# Reshaping a minibinder for archaeal translation initiation factor 1A

A tryptophan sits on a strand of archaeal translation initiation factor 1A, in a site it shares with several arginines, a lysine and an isoleucine. This site was the target of a 77-residue helical minibinder. Every structure and binding effect described here was computed from predicted complexes, and none was measured.

Target sequence: MVMPGDGQLFGKVIKLVGGDNIIVKCTDGKVRTCRIRGKIKRRMWIRDNDLVLIAPWDFQSDKADIIWRYIAAHAEKIKQDGHLTGLEV

Starting binder sequence: SEEEEQNLTYEQLLRMFNQLLARYEILEEMFDRVDEAREKQGSNGELEAIMQILIRAMQEVEEEIDAVLQLIKEVQQ

In the starting model, binder helix 1 set F17, Y24 and F31 against target A73, I71 and R43, respectively. On helix 2, I55, M58 and Q59 covered target W45, while E62 paired with target R47 and R69. Each mutant was compared with the parent sequence, meaning the best design up to that point. Substitutions always refer to the binder.

## 1. F31Y, R38K, E62D

In silico, the affinity of the F31Y, R38K, E62D mutant fell far below that of the parent sequence. No reliable complex emerged. Binder E62 had hydrogen-bonded to target W45 and rested on I71, besides pairing with the arginines. Aspartate keeps the charge but may lack the reach, although the other substitutions could also be responsible.

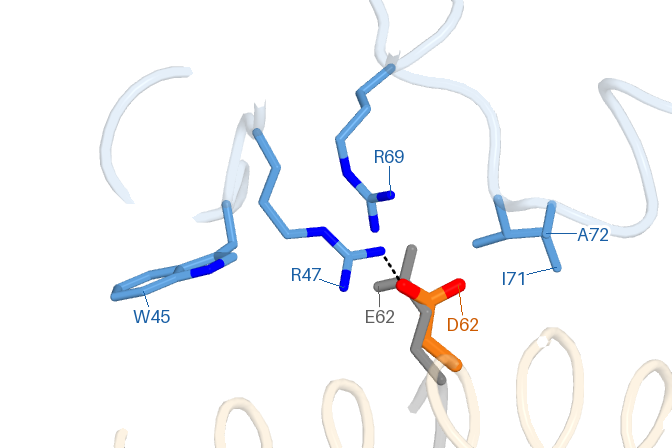
E62D near target W45, R47, R69 and I71, with the old side chain gray, the new one orange and target residues blue. Throughout, dashed lines are the polar contacts of just the one model drawn; the discussion ignores those that don't recur across predictions.

## 2. F31W, E48M

With F31W and E48M, the binder was predicted to bind much as before. The larger ring at position 31 extended its contact from target R43 to R42. Methionine gave up the salt bridge from binder E48 to target R42, but binder D35 formed one instead. Gains and losses may have cancelled, and the parent sequence stayed.

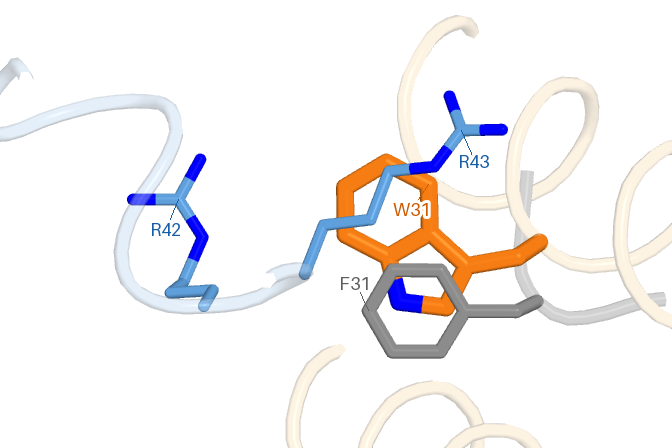
F31W beside target R42 and R43.

## 3. L21A, E28Y, F31E, Q59Y

The L21A, E28Y, F31E, Q59Y mutant was compared with the parent sequence, and its predicted binding was far weaker. It had no dependable pose. Target R43 had been held by the charge of binder E28 and the ring of F31, and replacing both plausibly hurt. The changes facing target W45 and I71 could not be assessed separately.

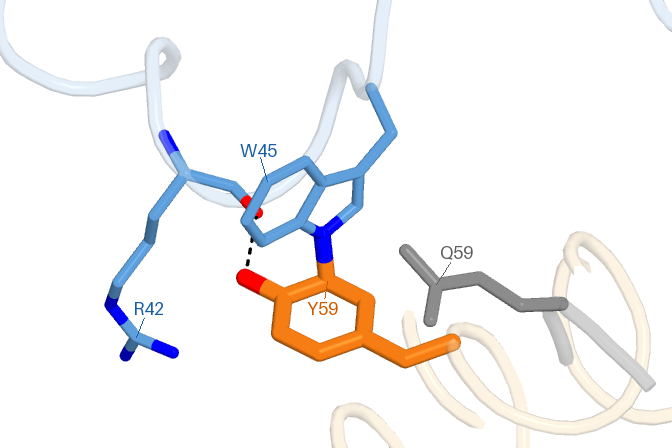
Q59Y with target R42 and W45.

## 4. I26A, I65L

The computed affinity of the I26A, I65L mutant improved over the parent sequence. Position 26 had no lasting target contact before or after, and position 65 merely traded a light touch on target A73 for one on I71. These contacts do not explain the gain, though alanine and leucine both favor helices more than isoleucine does. Both substitutions were carried forward.

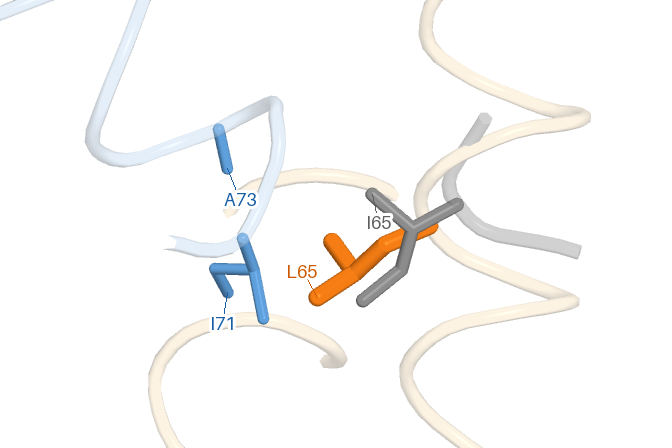
I65L near target I71 and A73.

## 5. I55W, E62Y

With I55W and E62Y, the modelled binder bound much less avidly. The prediction did not settle on a pose. Tyrosine could not reproduce the salt bridges from binder E62 to target R47 and R69, and tryptophan may have been too bulky where I55 had met target W45.

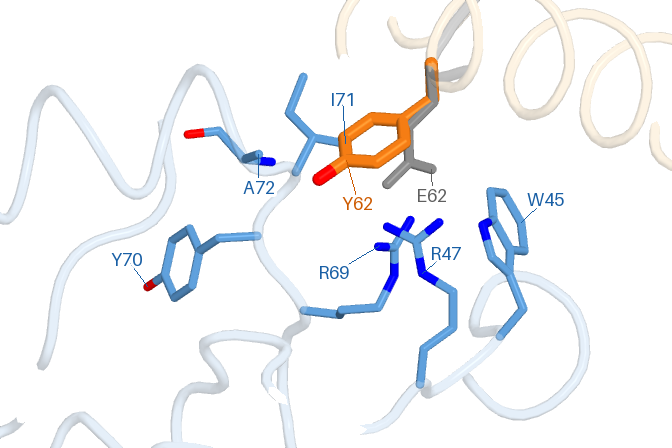
E62Y laid onto the earlier design's pose, near target W45, R47, R69 and I71.

## 6. E48K, E62S, K73P

The E48K, E62S, K73P mutant was judged far worse in predicted binding. Its placement on the target was uncertain. The replaced residues had formed salt bridges: E48 with target R42, E62 with target R47 and R69, and K73 with target E76. Proline also tends to break helices, so there were several plausible causes.

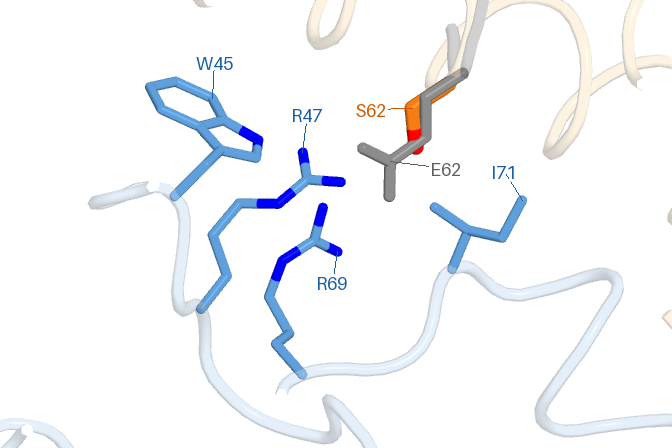
E62S with target W45, R47, R69 and I71.

## 7. E25D, E28D, E62V

In silico, affinity declined sharply for the E25D, E28D, E62V mutant. Binder D25 kept the hydrogen bond to target H74, and D28 paired with target R43. V62 still rested on target I71 but lost the polar contacts of glutamate, and helix 2 let go of target W45. Added packing around target A73, H74 and K77 apparently did not compensate.

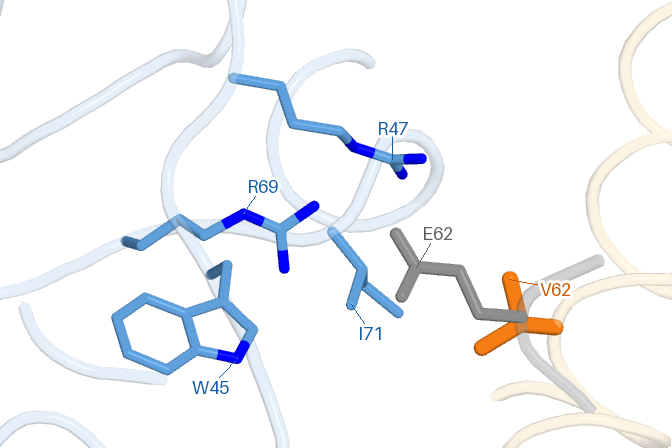
E62V with target W45, R47, R69 and I71.

## 8. F31W, M51D, Q59D, K73R

With F31W, M51D, Q59D and K73R, the binder was expected to bind more avidly. Binder W31 lay against target K39, R43 and W68, where phenylalanine had met only R43. D51 turned a glancing contact with target R42 into a salt bridge, D59 paired with target R43, and R73 kept the bridge to target E76.

The interface also shifted: helix 2 left target W45, while binder E28 settled on target W68 and binder D32 switched from target R43 to K39. Since F31W had brought no net gain in mutant 2, the new acids or the combination may have mattered. All four substitutions entered the parent sequence.

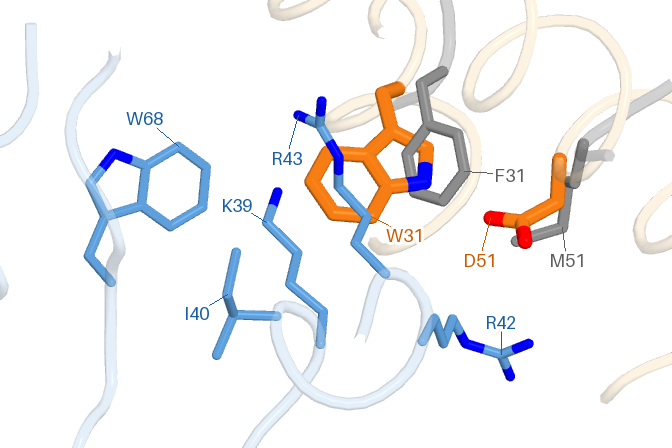
F31W and M51D among target K39, R42, R43 and W68.

## 9. M16I, Q70R

The M16I, Q70R mutant was judged equivalent to the parent sequence in predicted binding. Neither position held a stable target contact with its old or new side chain, which probably explains the tolerance. Neither substitution was kept.

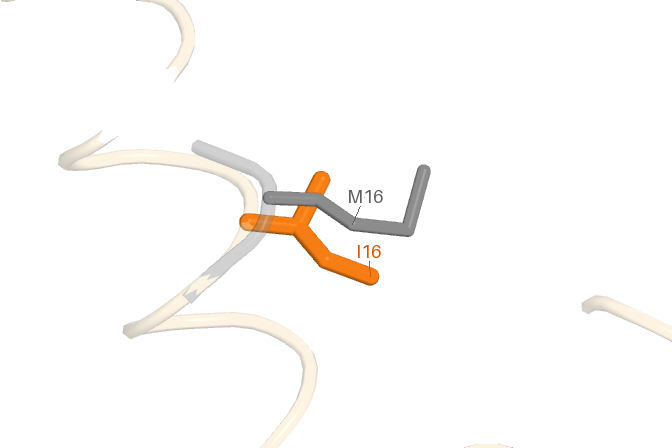
M16I, with no target residue close enough to be drawn.

## 10. E25L, D32Q, E62R

The calculated affinity of the E25L, D32Q, E62R mutant dropped steeply. No trustworthy pose was found. Binder E62 had by now paired with target R43 and R69, so arginine there would probably be repelled. The mutant also removed the side chain that hydrogen-bonded to target H74 and the charge that paired with target K39.

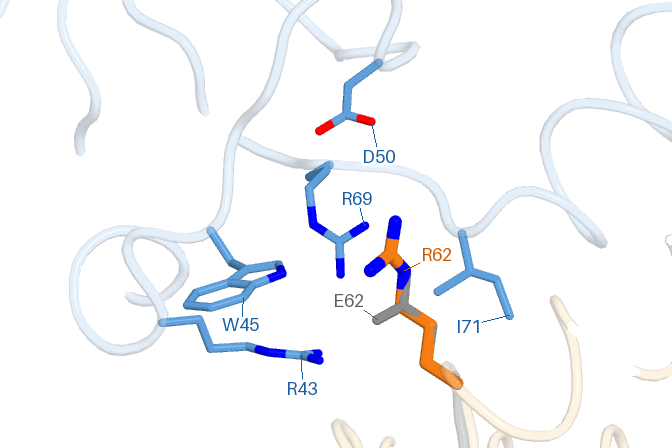
E62R laid onto the earlier design's pose, near target R43, R69 and I71.

## 11. E29A, D32L, R38M

With E29A, D32L and R38M, the model suggested tighter binding. Binder L32 exchanged a salt bridge with target K39 for packing on K39 and W68, and binder D35 took over the charge pairing. Leucine suits both an aromatic ring and the hydrocarbon stem of lysine. R38M removed a positive charge near target R42, while position 29 stayed out of contact. Better packing and less repulsion may both have helped, and all three substitutions were carried forward.

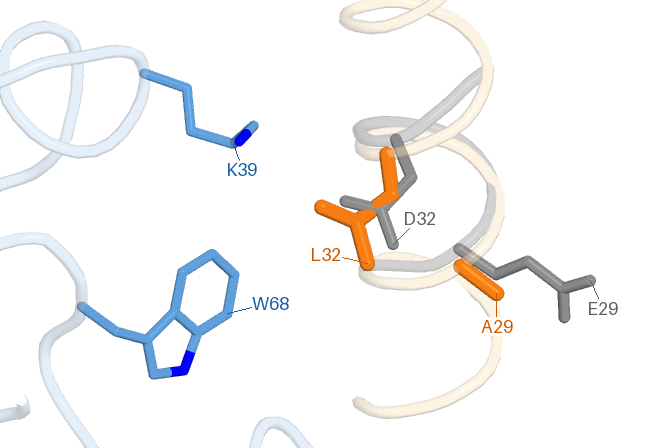
D32L and E29A, with target K39 and W68.

## 12. M38K, E39R, E62K

Against the new parent sequence, the M38K, E39R, E62K mutant showed far poorer predicted binding. The model could not place it reliably. Each substitution added positive charge near a basic target residue: position 38 by R42, position 39 by K39 and position 62 by R69. Repulsion was a likely cause.

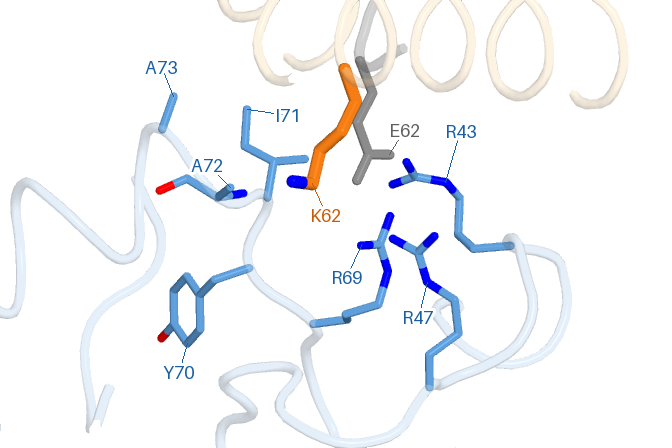
E62K laid onto the earlier design's pose, near target R43, R47, R69 and I71.

## 13. E28M, E39K, E62S

In silico, the E28M, E39K, E62S mutant lost much of the parent's affinity. Its pose was unresolved. Serine at 62 removed the charge that paired with target R69, and lysine at binder position 39 risked repelling the target's own K39. Whether methionine could replace binder E28 against target W68 remained unknown.

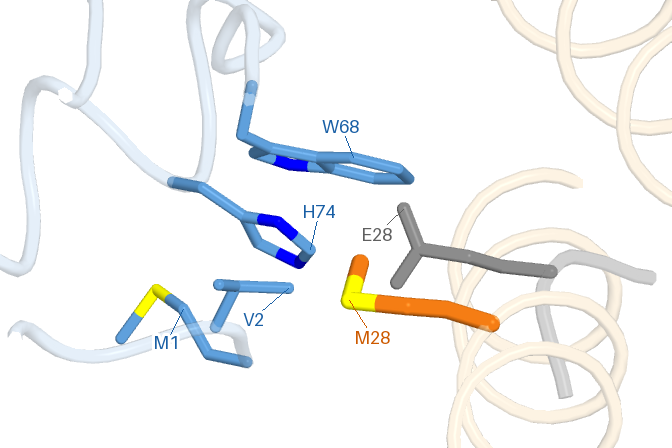
E28M near target W68 and H74.

## 14. L21D, D35E, D51S, I55L

With L21D, D35E, D51S and I55L, the binder was predicted to hold the target far more weakly. Binder D21 gained a hydrogen bond to target H74. However, E35 lost the salt bridges to target K39 and R42, S51 made no lasting contact, and L55 retained target R43 but not R42. Losing this hold on R42 may have been especially costly.

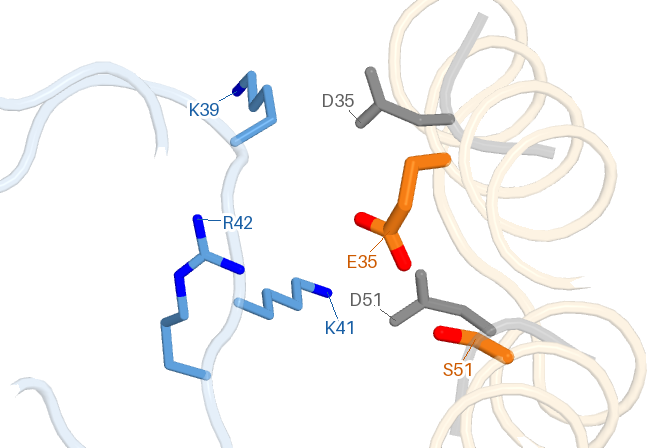
D35E and D51S with target K39 and R42.

## 15. L21I, L32Y, L65V

The L21I, L32Y, L65V mutant was judged much worse in modelled binding. Binder Y32 kept target W68 but lost K39, and V65 brushed target A73 instead of I71. I21 packed on target A73 and binder E28 gained a salt bridge to target R43, so the contacts only partly explain the drop. The lower helix propensity of isoleucine and valine may have contributed.

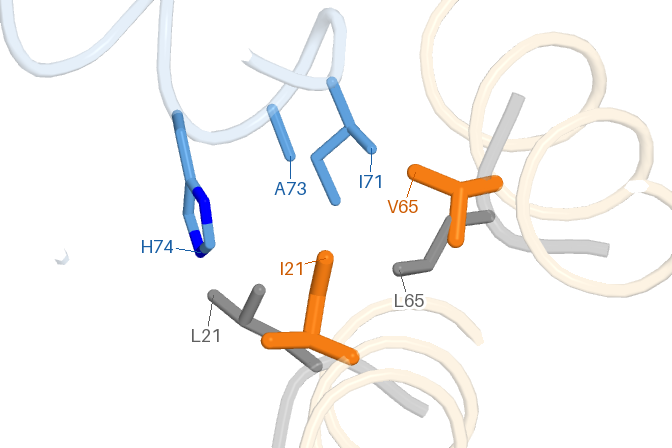
L21I and L65V near target I71, A73 and H74.

## 16. E28R, L32M

Predicted affinity for the E28R, L32M mutant was far below that of the parent sequence. Binder R28 still lay on target W68, but M32 only grazed that ring and left target K39. Binder D35 also lost its bridge to K39, and binder M58 left target R43. Looser packing and extra positive charge could both have played a part.

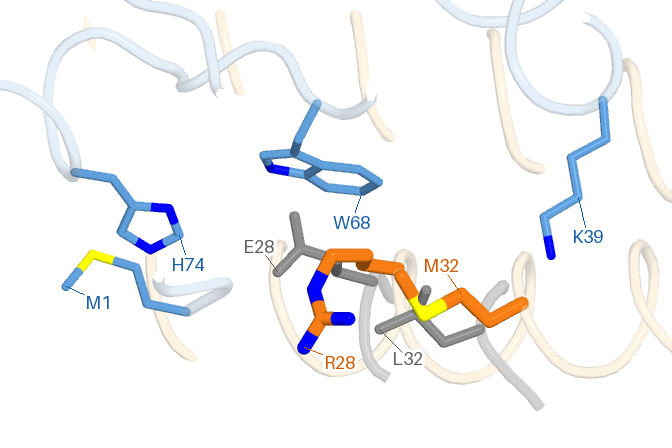
E28R and L32M with target K39, W68 and H74.

## 17. E28T, D35L, D51E, L65V

With E28T, D35L, D51E and L65V, the binder was expected to bind far less avidly. Binder T28 stayed on target W68, E51 paired with target R42 and R43, and V65 remained peripheral. L35 could form no salt bridges, and binder W31 and L32 both lost target K39. Releasing that lysine may have outweighed the new pairing.

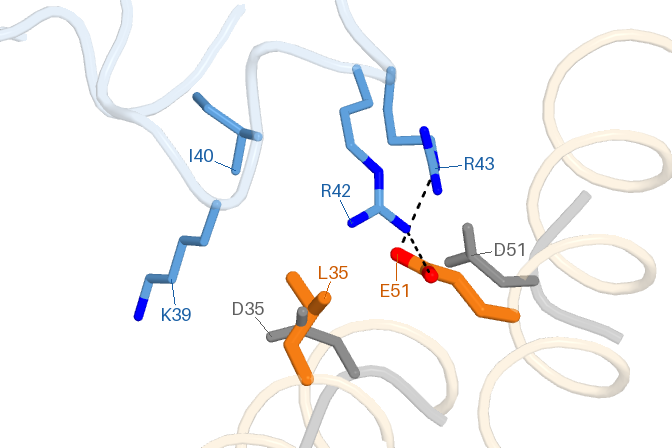
D35L and D51E among target K39, I40, R42 and R43.

## 18. Y24V, D51F, I55Y, D66E

The Y24V, D51F, I55Y, D66E mutant was judged far weaker in computed binding. It yielded no convincing complex. Valine lacked both the hydroxyl with which binder Y24 bonded to target R43 and the ring that covered target I71 and H74. D51F removed the charge facing target R42, and I55Y may have crowded the same region. Binder D66 had only skimmed target A72.

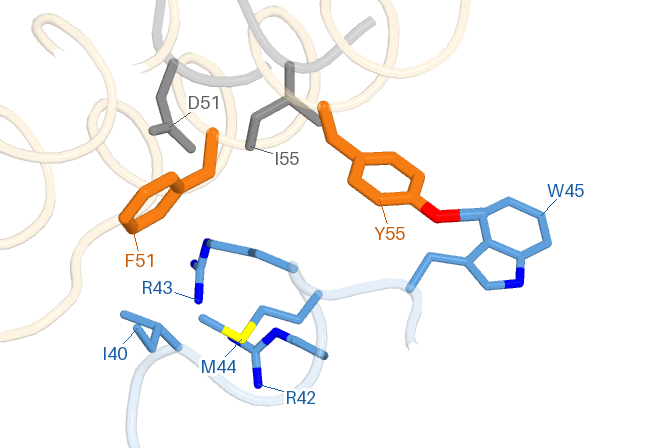
I55Y and D51F near target R42, R43 and W45.

## The final design and what the target favors

The best design was mutant 11, carrying I26A, E29A, F31W, D32L, R38M, M51D, Q59D, I65L and K73R. Its predicted binding was far better than that of the starting binder, and its interface was modelled with confidence.

Final binder sequence: SEEEEQNLTYEQLLRMFNQLLARYEALEAMWLRVDEAMEKQGSNGELEAIDQILIRAMDEVEEELDAVLQLIREVQQ

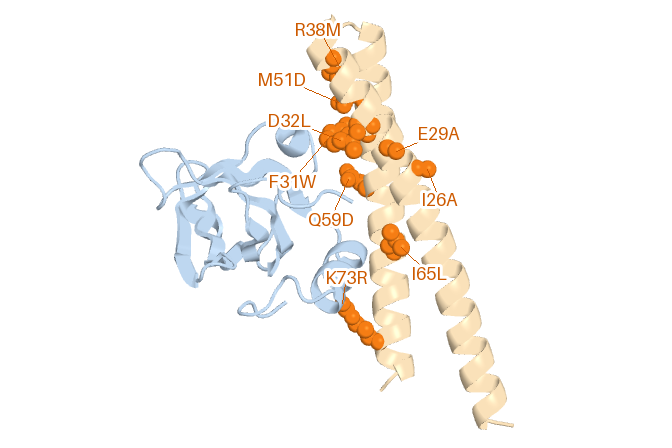
The whole final complex, with the target pale blue, the binder pale orange and side chains that differ from the start as orange spheres.

The predictions favored acidic side chains facing the target's basic residues: binder D35 for K39 and R42, D51 for R42, D59 for R43 and E62 for R69. Every mutant that replaced binder E62 fared far worse, as did those replacing E28, which lay on target W68, although these changes never came alone.

Among those charges, the models favored close packing: a large aromatic at 31 and leucine at 32 against target K39 and W68, and isoleucine at 55 and methionine at 58 against target R43. Further along, binder Y24 covered target I71 and H74, E25 hydrogen-bonded to H74, F17 met target A73, L69 met target A72, and R73 paired with target E76.

The predictions argued against positive charge facing the basic patch, bulky rings at binder position 55 and proline in helix 2. They also cautioned against assuming that aspartate and glutamate are interchangeable. Because substitutions were always tested in groups, each of these preferences remains an inference.